Binder mutations against an SRPBCC family protein

The target is an SRPBCC family protein from Sphingomonadales, and the binder is a small helical protein of 81 residues.

Target sequence: MAVVTLAERIEAPADAVWDYVCWHGVAKLDQYSGGFFRKIEFQGDEPRVGITKTIYPHDGLPISERLESLDLADRTYRYRLTDVGSLPITDYRGYVRVTPAGPAACHLKIECEFTAVEVSEAEWIETWLAMETQLVTEIRRALAG

Starting binder sequence: SSEMRRLAREILAAARRRLREVAPHRREAFFQKVLRLVERLAREVSDLDEARRRMTKALDLVMFKGRIFDMADEDRRGGRR

This is the structural model for those sequences.
Amino acid sequence: MAVVTLAERIEAPADAVWDYVCWHGVAKLDQYSGGFFRKIEFQGDEPRVGITKTIYPHDGLPISERLESLDLADRTYRYRLTDVGSLPITDYRGYVRVTPAGPAACHLKIECEFTAVEVSEAEWIETWLAMETQLVTEIRRALAG
Amino acid sequence: SSEMRRLAREILAAARRRLREVAPHRREAFFQKVLRLVERLAREVSDLDEARRRMTKALDLVMFKGRIFDMADEDRRGGRR
């Protein structure tokens, strides 16, 4: 079991960043709509505990996520992978939080807990960090205009 | 076994085809990643169906990483919008 955290200060209001990282809001990112992933499909259109979404990579089997906890006031949620697809992991749990840093900035924290299979923890950590760093880069680009 | 060697060759041929979707400068290094994983699995796994499943997932993972790194290259050049 390993834990990896990506924490970034973003020069944009917390609500603006939340719009891109909340449960359904990730669909606005190019990453989930033809960029890195081919597409994403949601169960329902409102976030609530127990709802799922399925991510379709260009290569490999679909990945399914289940919303496990949600606190809209604190801009925080947790989820787990219910189907890891082709990823070399088990027992994956995710965490997302956006915290204001004044009216024009915020901190985005993205975290996961997992067990690696087939590859080392270091190999998955490298892959995960690359993917989540790309997500932050896309958000910064979108909000800078 | 000869069946395991045939499986490994099939997966490696597929890797050469799929890696055409990855940037040219990354292909040889990523092919070597697939090769190392396939050779390890061929030694460690005796069940052919299990070996095929795990070798296929290994190739999927290498492709997954290739796409991430290609996207990062595009962003450095300012090419993605």

Structures and binding changes alike are computed with a model that predicts structures; nothing here has been measured in the lab.

If we put valine in place of Arg67, serine in place of Asp75 and serine in place of Arg80, do we lose affinity?

Result: Yes, predicted affinity falls sharply, and the starting design stays the reference. On the binder's third helix, Arg67 packs on the target's Phe36 and His58 and forms a salt bridge with its Asp59, while Asp75 hydrogen-bonds to target Gln134 and pairs with target Arg141. Arg80, in the loop after the helix, pairs with target Asp30. The model cannot place this variant with confidence, so its new contacts are unknown. A likely factor is the loss of three charged side chains at once, but the test does not say which matters most.

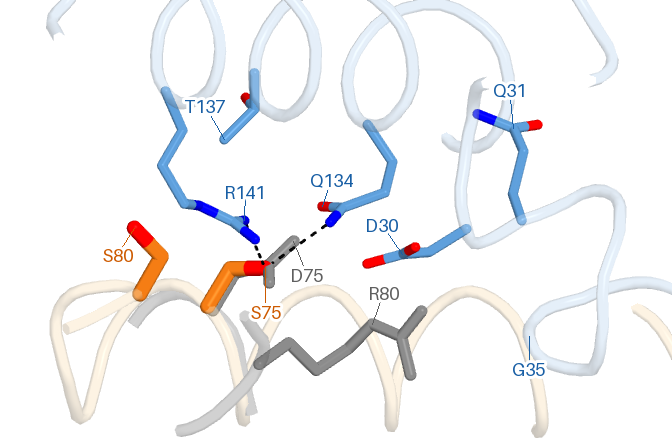
Serine in place of Asp75 and of Arg80, with the old side chains in gray, the new ones in orange and target residues including Asp30, Gln134 and Arg141 in blue. In every panel, a dashed line is a polar contact in that particular model; the text follows the consensus of the predictions, so the two can differ.

May I ask you to tell me whether the variant with arginine in place of Glu21 and serine in place of Asp75 is predicted to bind the target less or more avidly than the reference?

Result: More avidly, by a plain margin, so this variant becomes the new reference. Glu21, on the first helix, has no steady contact with the target; Arg21 comes lightly against target Asp59. Ser75 keeps the hydrogen bond to target Gln134 but gives up the salt bridge with Arg141, and binder Phe64 no longer packs on target Phe37. Near the acidic Asp59, a positive side chain probably suits better than a negative one. The two mutations arrive together, so the gain cannot be divided between them.

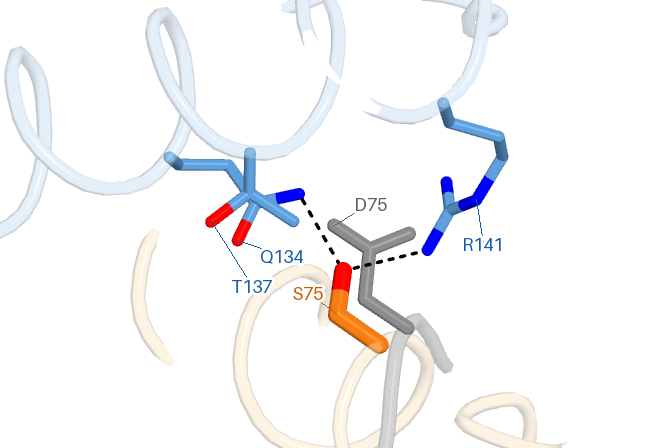
Serine in place of Asp75, with the target's Gln134, Thr137 and Arg141.

What is the expected affinity change for the variant with lysine in place of Arg40, alanine in place of Arg67 and histidine in place of Ile68?

Result: A large decrease is predicted, and the reference is kept. Arg40, on the second helix, hydrogen-bonds to the backbone of target Glu118. Arg67 packs on target His58 and pairs with Asp59, and Ile68 packs on target Phe36, Ala130 and Met131. The variant has no reliable predicted placement, so none of the replacements can be given contacts. One plausible reason is that alanine has no charge to offer Asp59, though the other two mutations may contribute.

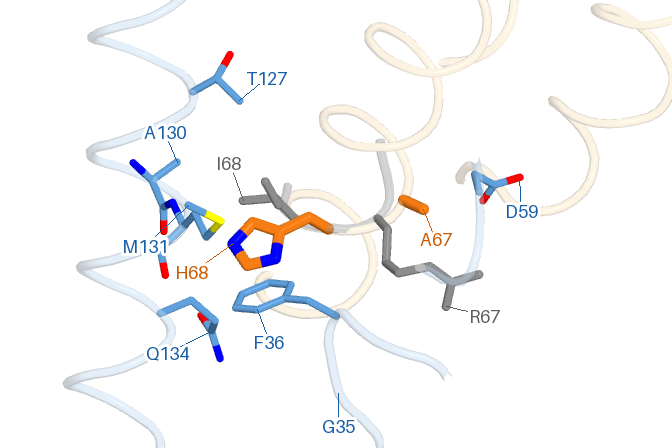
Histidine in place of Ile68 and alanine in place of Arg67, laid onto the earlier design's pose, near the target's Phe36, Asp59, Ala130 and Met131.

If we put phenylalanine in place of Arg18, arginine in place of Phe64 and leucine in place of Ile68, do we lose affinity?

Result: Yes, a large loss is predicted, and the reference does not change. Arg18, on the first helix, forms a salt bridge with target Asp59. Phe64 packs on target Thr127 and Met131, and its neighbor Ile68 sits against Phe36, Ala130 and Met131. The model is unsure where this variant docks. A charged arginine is probably a poor substitute for Phe64 beside the greasy Met131, but the mutations are not tested apart.

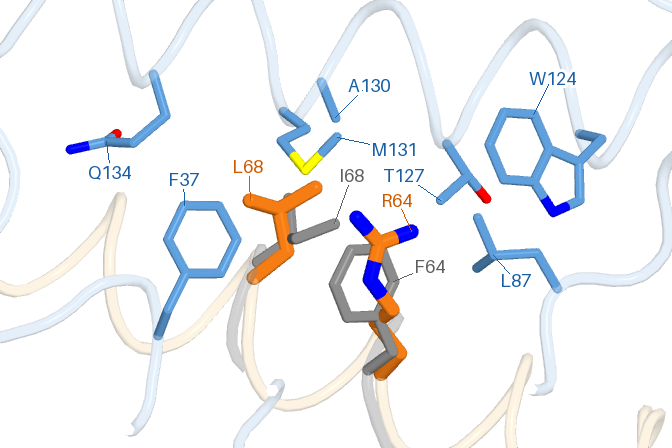
Leucine in place of Ile68 and arginine in place of Phe64, with target residues including Phe37, Thr127, Ala130 and Met131.

May I ask you to tell me whether the variant with asparagine in place of Arg18, lysine in place of Arg40 and serine in place of Asp60 is predicted to bind less or more avidly than the reference?

Result: Far less avidly, so the reference stands. Asn18 loses the salt bridge with target Asp59, and Lys40 loses the hydrogen bond to the backbone of Glu118; neither keeps a steady contact. Asp60 packs on target Gly60 and Ser86 and hydrogen-bonds to Ser86, whereas Ser60 makes only light contact there. Binder Leu61 does gain packing on target Trp124. The uncharged Asn18 cannot replace arginine's attraction to Asp59, which may explain part of the fall.

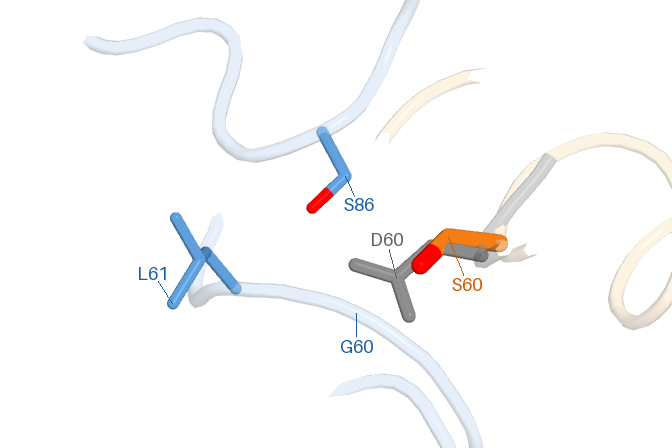
Serine in place of Asp60, with the target's Gly60, Leu61 and Ser86.

What is the expected affinity change for the variant with phenylalanine in place of Lys57, aspartate in place of Met63 and tyrosine in place of Arg67?

Result: A large decrease is predicted, and nothing is carried forward. All three sit on the third helix. Lys57 hydrogen-bonds to the backbone of target Gly85 and packs on Ser86, Met63 packs on target Asp59, and Arg67 packs on His58 while pairing with Asp59. No trustworthy placement emerges for the variant. Asp63 would bring a negative charge toward the negative Asp59, a likely source of repulsion, although the other changes may also hurt.

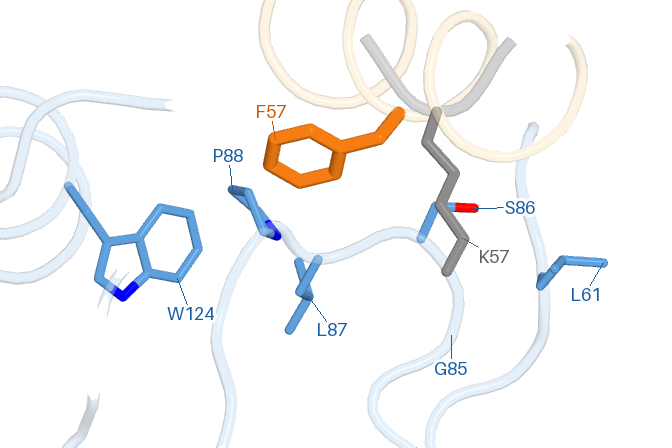
Phenylalanine in place of Lys57, with target residues including Gly85, Ser86, Leu87 and Pro88.

If we put alanine in place of Leu37 and valine in place of Arg40, do we lose affinity?

Result: No, predicted affinity is about the same, and the reference is retained. Leu37 has no steady target contact, and neither does Ala37. Val40 gives up arginine's hydrogen bond to the backbone of target Glu118. Elsewhere, Lys57 loses its hydrogen bond to the backbone of Gly85, while Leu61 gains packing on Trp124. The bond from Arg40 therefore seems to count for little, at least in this combination.

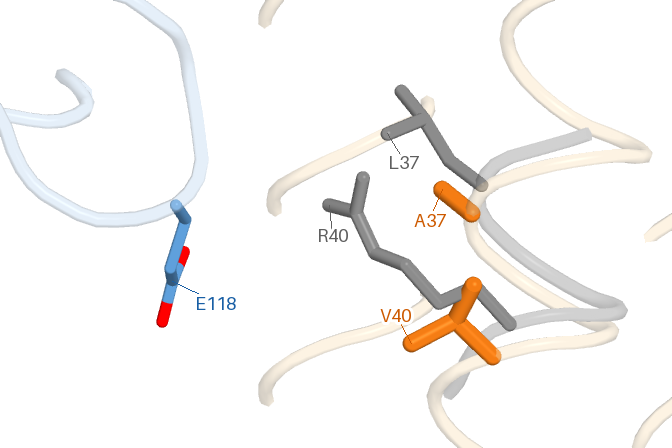
Valine in place of Arg40 and alanine in place of Leu37, with the target's Glu118.

May I ask you to tell me whether the variant with valine in place of Lys33, glutamine in place of Arg40 and glutamine in place of Met71 is predicted to bind less or more avidly than the reference?

Result: Far less avidly, and the reference stays. Val33 loses lysine's light touch on target Glu123, and Gln40 loses the bond to Glu118. Met71 packs on target Gly35, Phe36 and Gln134; Gln71 keeps the first and last but leaves Phe36. Binder Phe64 gains packing on Phe37 and Trp124, and Lys57 exchanges its Gly85 bond for a salt bridge with Glu118, while Arg54 loses its own salt bridge there. Polar glutamine may suit the site beside Phe36 less well than methionine.

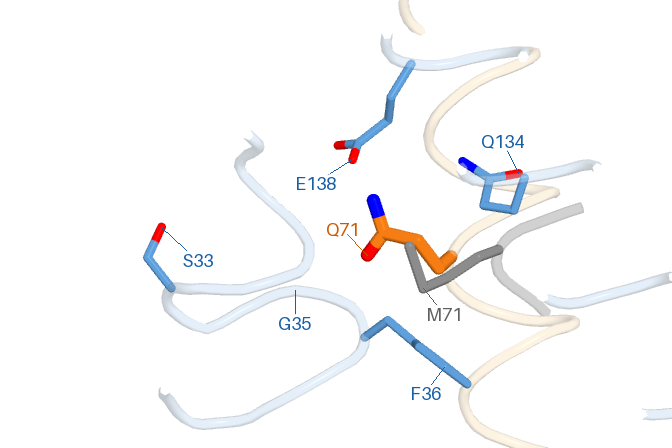
Glutamine in place of Met71, with target residues including Gly35, Phe36 and Gln134.

What is the expected affinity change for the variant with glutamine in place of Lys57 and threonine in place of Ala72?

Result: A plain decrease is predicted, so the reference remains. Gln57 still packs on target Ser86 and hydrogen-bonds to the backbone of Ser86 and Leu87 instead of Gly85. Thr72 touches Gln134 as lightly as alanine does, and Leu61 gains packing on Trp124. These contacts do not explain the loss.

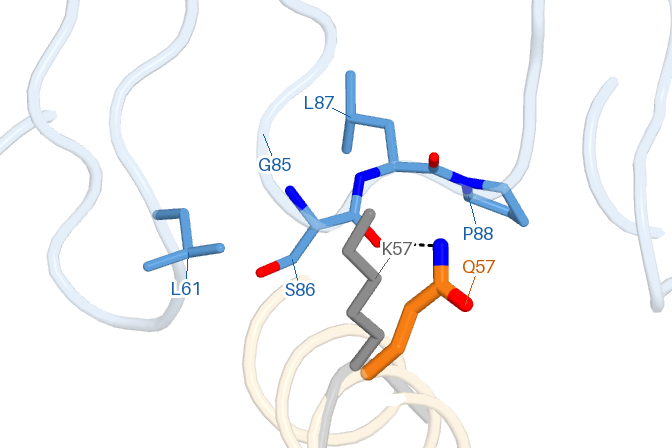
Glutamine in place of Lys57, with the target's Leu61, Gly85, Ser86, Leu87 and Pro88.

If we put isoleucine in place of Leu61 and arginine in place of Ser75, do we lose affinity?

Result: Yes, predicted affinity falls sharply, and the reference is unchanged. Ile61 still packs on target Pro88. Arg75 packs on Gln134 and Thr137 but loses serine's hydrogen bond to Gln134. Phe64 gains packing on Phe36, Phe37 and Trp124, while Lys57 loses its bond to Gly85 and Lys65 its packing on Thr127. Arg75 may be repelled by the target's Arg141, which is also positive.

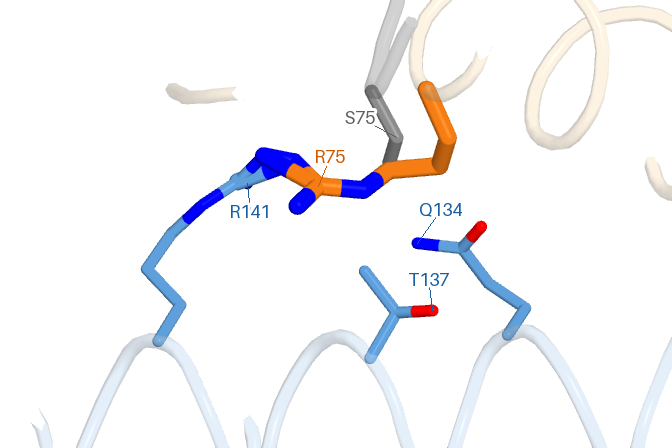
Arginine in place of Ser75, with the target's Gln134, Thr137 and Arg141.

May I ask you to tell me whether the variant with histidine in place of Lys65 and serine in place of Arg67 is predicted to bind less or more avidly than the reference?

Result: Far less avidly, and the reference holds. Lys65 pairs with target Glu123 and packs on Thr127; Arg67 packs on His58 and pairs with Asp59. The variant's placement is too uncertain to read new contacts. Serine is neutral and histidine mostly so, which probably weakens the attraction to these acidic target residues.

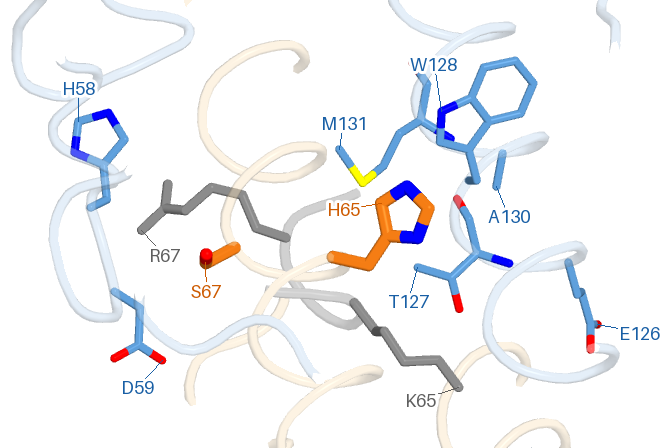
Histidine in place of Lys65 and serine in place of Arg67, with target residues including His58, Asp59, Glu126 and Thr127.

What is the expected affinity change for the variant with serine in place of Lys57, asparagine in place of Arg67 and glutamine in place of Met71?

Result: A large decrease is predicted, and the reference stays in place. Ser57 only grazes target Ser86. Asn67 hydrogen-bonds to the backbone of Gly35 and Phe36 and packs on Phe36, but leaves His58 and Asp59. Gln71 holds Gly35 and Phe36 and loses Gln134. Phe64 trades Met131 for Phe37, and Phe69 gains packing on Glu126. The new hydrogen bonds apparently do not make up for what is lost, perhaps including arginine's charge pairing with Asp59.

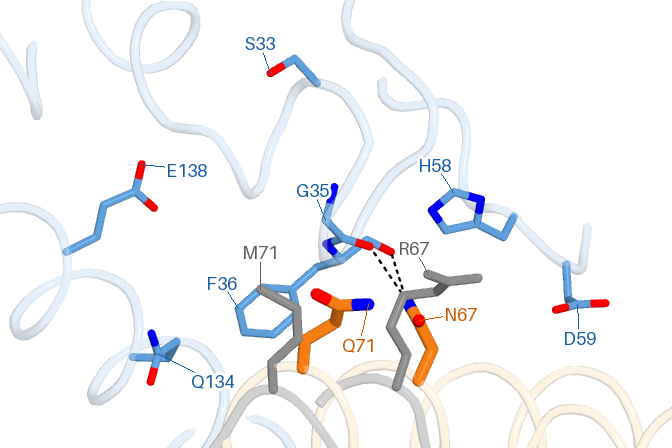
Glutamine in place of Met71 and asparagine in place of Arg67, with target residues including Gly35, Phe36, Asp59 and Gln134.

If we put glutamate in place of Arg5, histidine in place of Ala58 and tyrosine in place of Leu61, do we lose affinity?

Result: No, we gain it, by a large predicted margin, and this variant becomes the new reference. Leu61 packs on target Pro88 alone. Tyr61 packs on Pro88, Glu123, Trp124 and Thr127 and hydrogen-bonds to Glu123 and Thr127. His58 lightly touches Val119, and position 5 has no steady contact before or after. Phe64 also gains packing on Phe37, Lys65 on Glu123 and Phe69 on Glu126. Tyrosine, both aromatic and polar, probably suits this mixed surface, though no variant isolates its share.

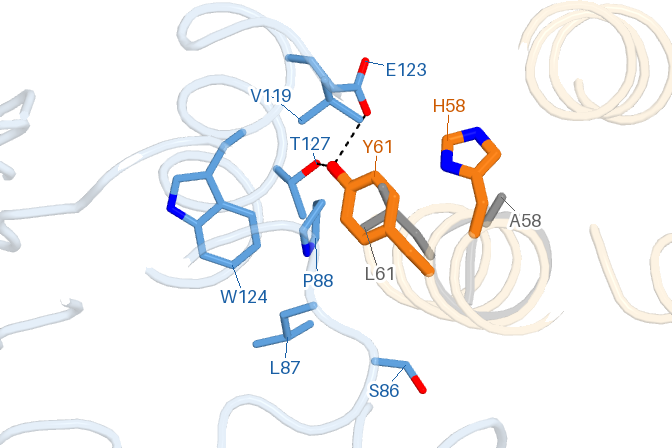
Tyrosine in place of Leu61 and histidine in place of Ala58, with target residues including Pro88, Val119, Glu123, Trp124 and Thr127.

May I ask you to tell me whether the variant with valine in place of Ile68 and alanine in place of Met71 is predicted to bind less or more avidly than the reference?

Result: About equally avidly, so the reference is not replaced. Val68 keeps isoleucine's packing on target Phe36, Ala130 and Met131. Ala71 still packs on Phe36 and Gln134 but loses Gln31 and Gly35, and Asp60 loses its packing on Ser86. Both replacements are smaller but still nonpolar, which may be why the site tolerates them.

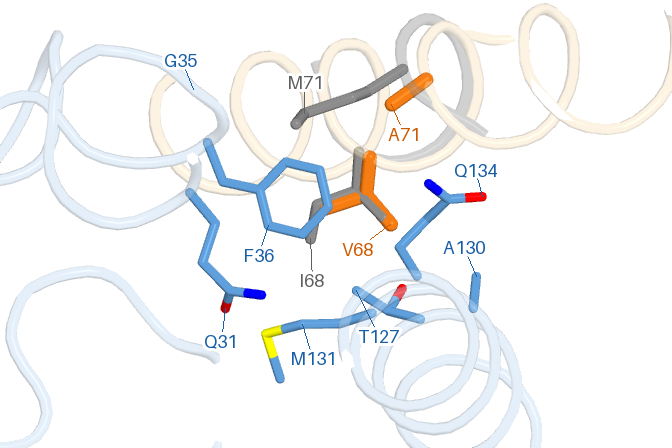
Valine in place of Ile68 and alanine in place of Met71, with target residues including Gln31, Phe36, Ala130 and Met131.

What is the expected affinity change for the variant with tyrosine in place of Lys57, arginine in place of Tyr61 and methionine in place of Ile68?

Result: A large decrease is predicted, and the reference is kept. Lys57 packs on target Ser86, Tyr61 has its broad set of contacts around Trp124, and Ile68 packs on Phe36, Ala130 and Met131. The model finds no dependable placement for the variant. Arg61 lacks the aromatic ring that tyrosine sets against Trp124, a possible reason, but three changes are mixed here.

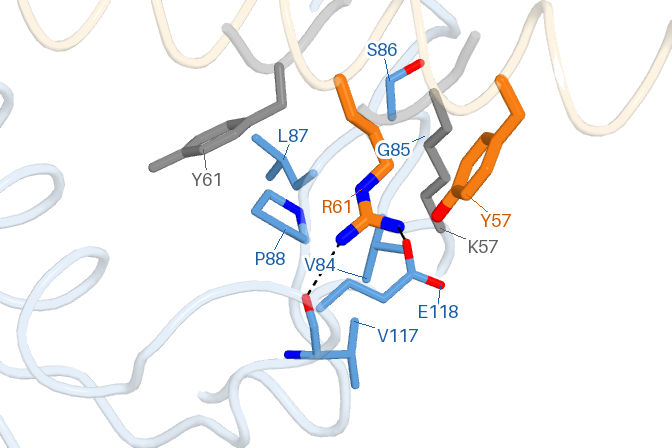
Arginine in place of Tyr61 and tyrosine in place of Lys57, with target residues including Ser86, Leu87, Pro88 and Glu118.

If we put histidine in place of Lys65 and tyrosine in place of Ala72, do we lose affinity?

Result: Yes, a large loss is predicted, and the reference survives. Lys65 forms salt bridges with target Glu123 and Glu126 and packs on both and on Thr127. His65 keeps only packing and a hydrogen bond at Glu123. Tyr72 gains packing on Ala130 and Thr133, yet Tyr61 shifts onto Val119, losing its hydrogen bond to Glu123 and its packing on Glu123 and Thr127. Mostly neutral histidine is probably a weaker partner for two glutamates.

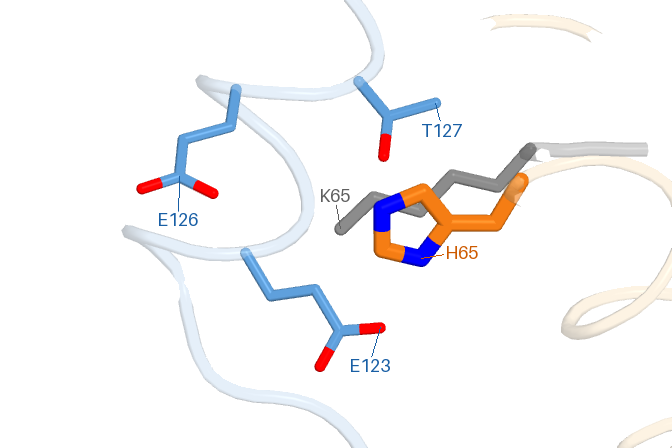
Histidine in place of Lys65, with the target's Glu123, Glu126 and Thr127.

May I ask you to tell me whether the variant with aspartate in place of Lys57, proline in place of Asp60 and arginine in place of Lys65 is predicted to bind less or more avidly than the reference?

Result: Far less avidly, and the reference is not displaced. Asp57 barely meets target Ser86. Pro60 still packs on Asp59, Gly60 and Ser86 but loses the hydrogen bond to Ser86. Arg65 keeps the salt bridge with Glu126 and gains a hydrogen bond to Thr127, but loses the salt bridge with Glu123. Tyr61 again gains Val119 and loses its packing on Glu123 and Thr127. Proline tends to disturb helices, so Pro60 may contribute, but its effect is not isolated.

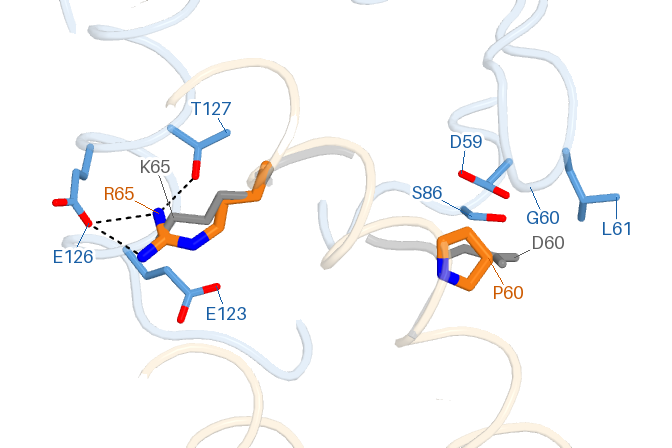
Arginine in place of Lys65 and proline in place of Asp60, with target residues including Asp59, Ser86, Glu123 and Glu126.

The best design overall is the variant that brought in Glu5, His58 and Tyr61, on top of the earlier Arg21 and Ser75.

Final binder sequence: SSEMERLAREILAAARRRLRRVAPHRREAFFQKVLRLVERLAREVSDLDEARRRMTKHLDYVMFKGRIFDMADESRRGGRR

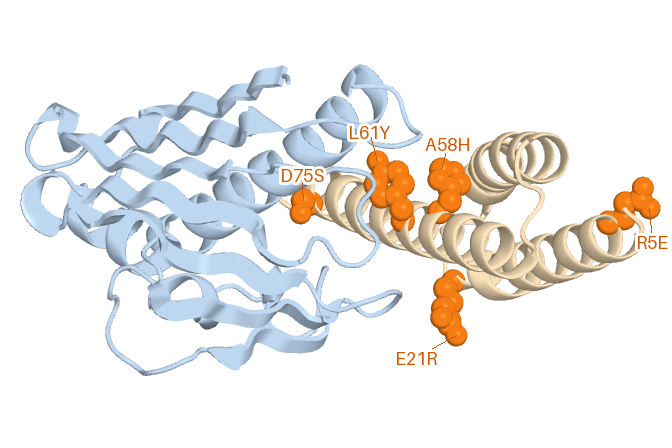
The whole final complex, with the target in pale blue, the binder in pale orange and the side chains that differ from the start as orange spheres.

What does this target want from a binder? The predictions favor a third helix that carries most of the interface. At position 61 they favor tyrosine, which reaches Pro88, Glu123, Trp124 and Thr127 on the target; the variants with isoleucine or arginine there fare badly. Phe64 and Ile68 supply nonpolar packing around target Phe36, Thr127, Ala130 and Met131. Valine at 68 is tolerated, as is alanine at 71, while both variants with glutamine at 71 lose.

Positive charge suits the acidic patches. Arg18 and Arg21 face target Asp59, and Lys65 faces Glu123 and Glu126. Arg67 is best left alone, since every variant that replaces it is predicted to be far worse, although in the final design it packs on Phe36 and His58 rather than pairing with Asp59. Lys57 and Asp60, near target Ser86, are also safer kept: every variant that changes either one loses. At position 75, serine sits well beside Gln134, and arginine looks risky near Arg141. Arg40 seems dispensable, at least when valine replaces it.

The things to avoid are negative charge near Asp59, polar or charged side chains in the nonpolar packing, and loss of the positive charges facing the glutamates. Most of these mutations were tested in combination, so the advice for any single position remains tentative.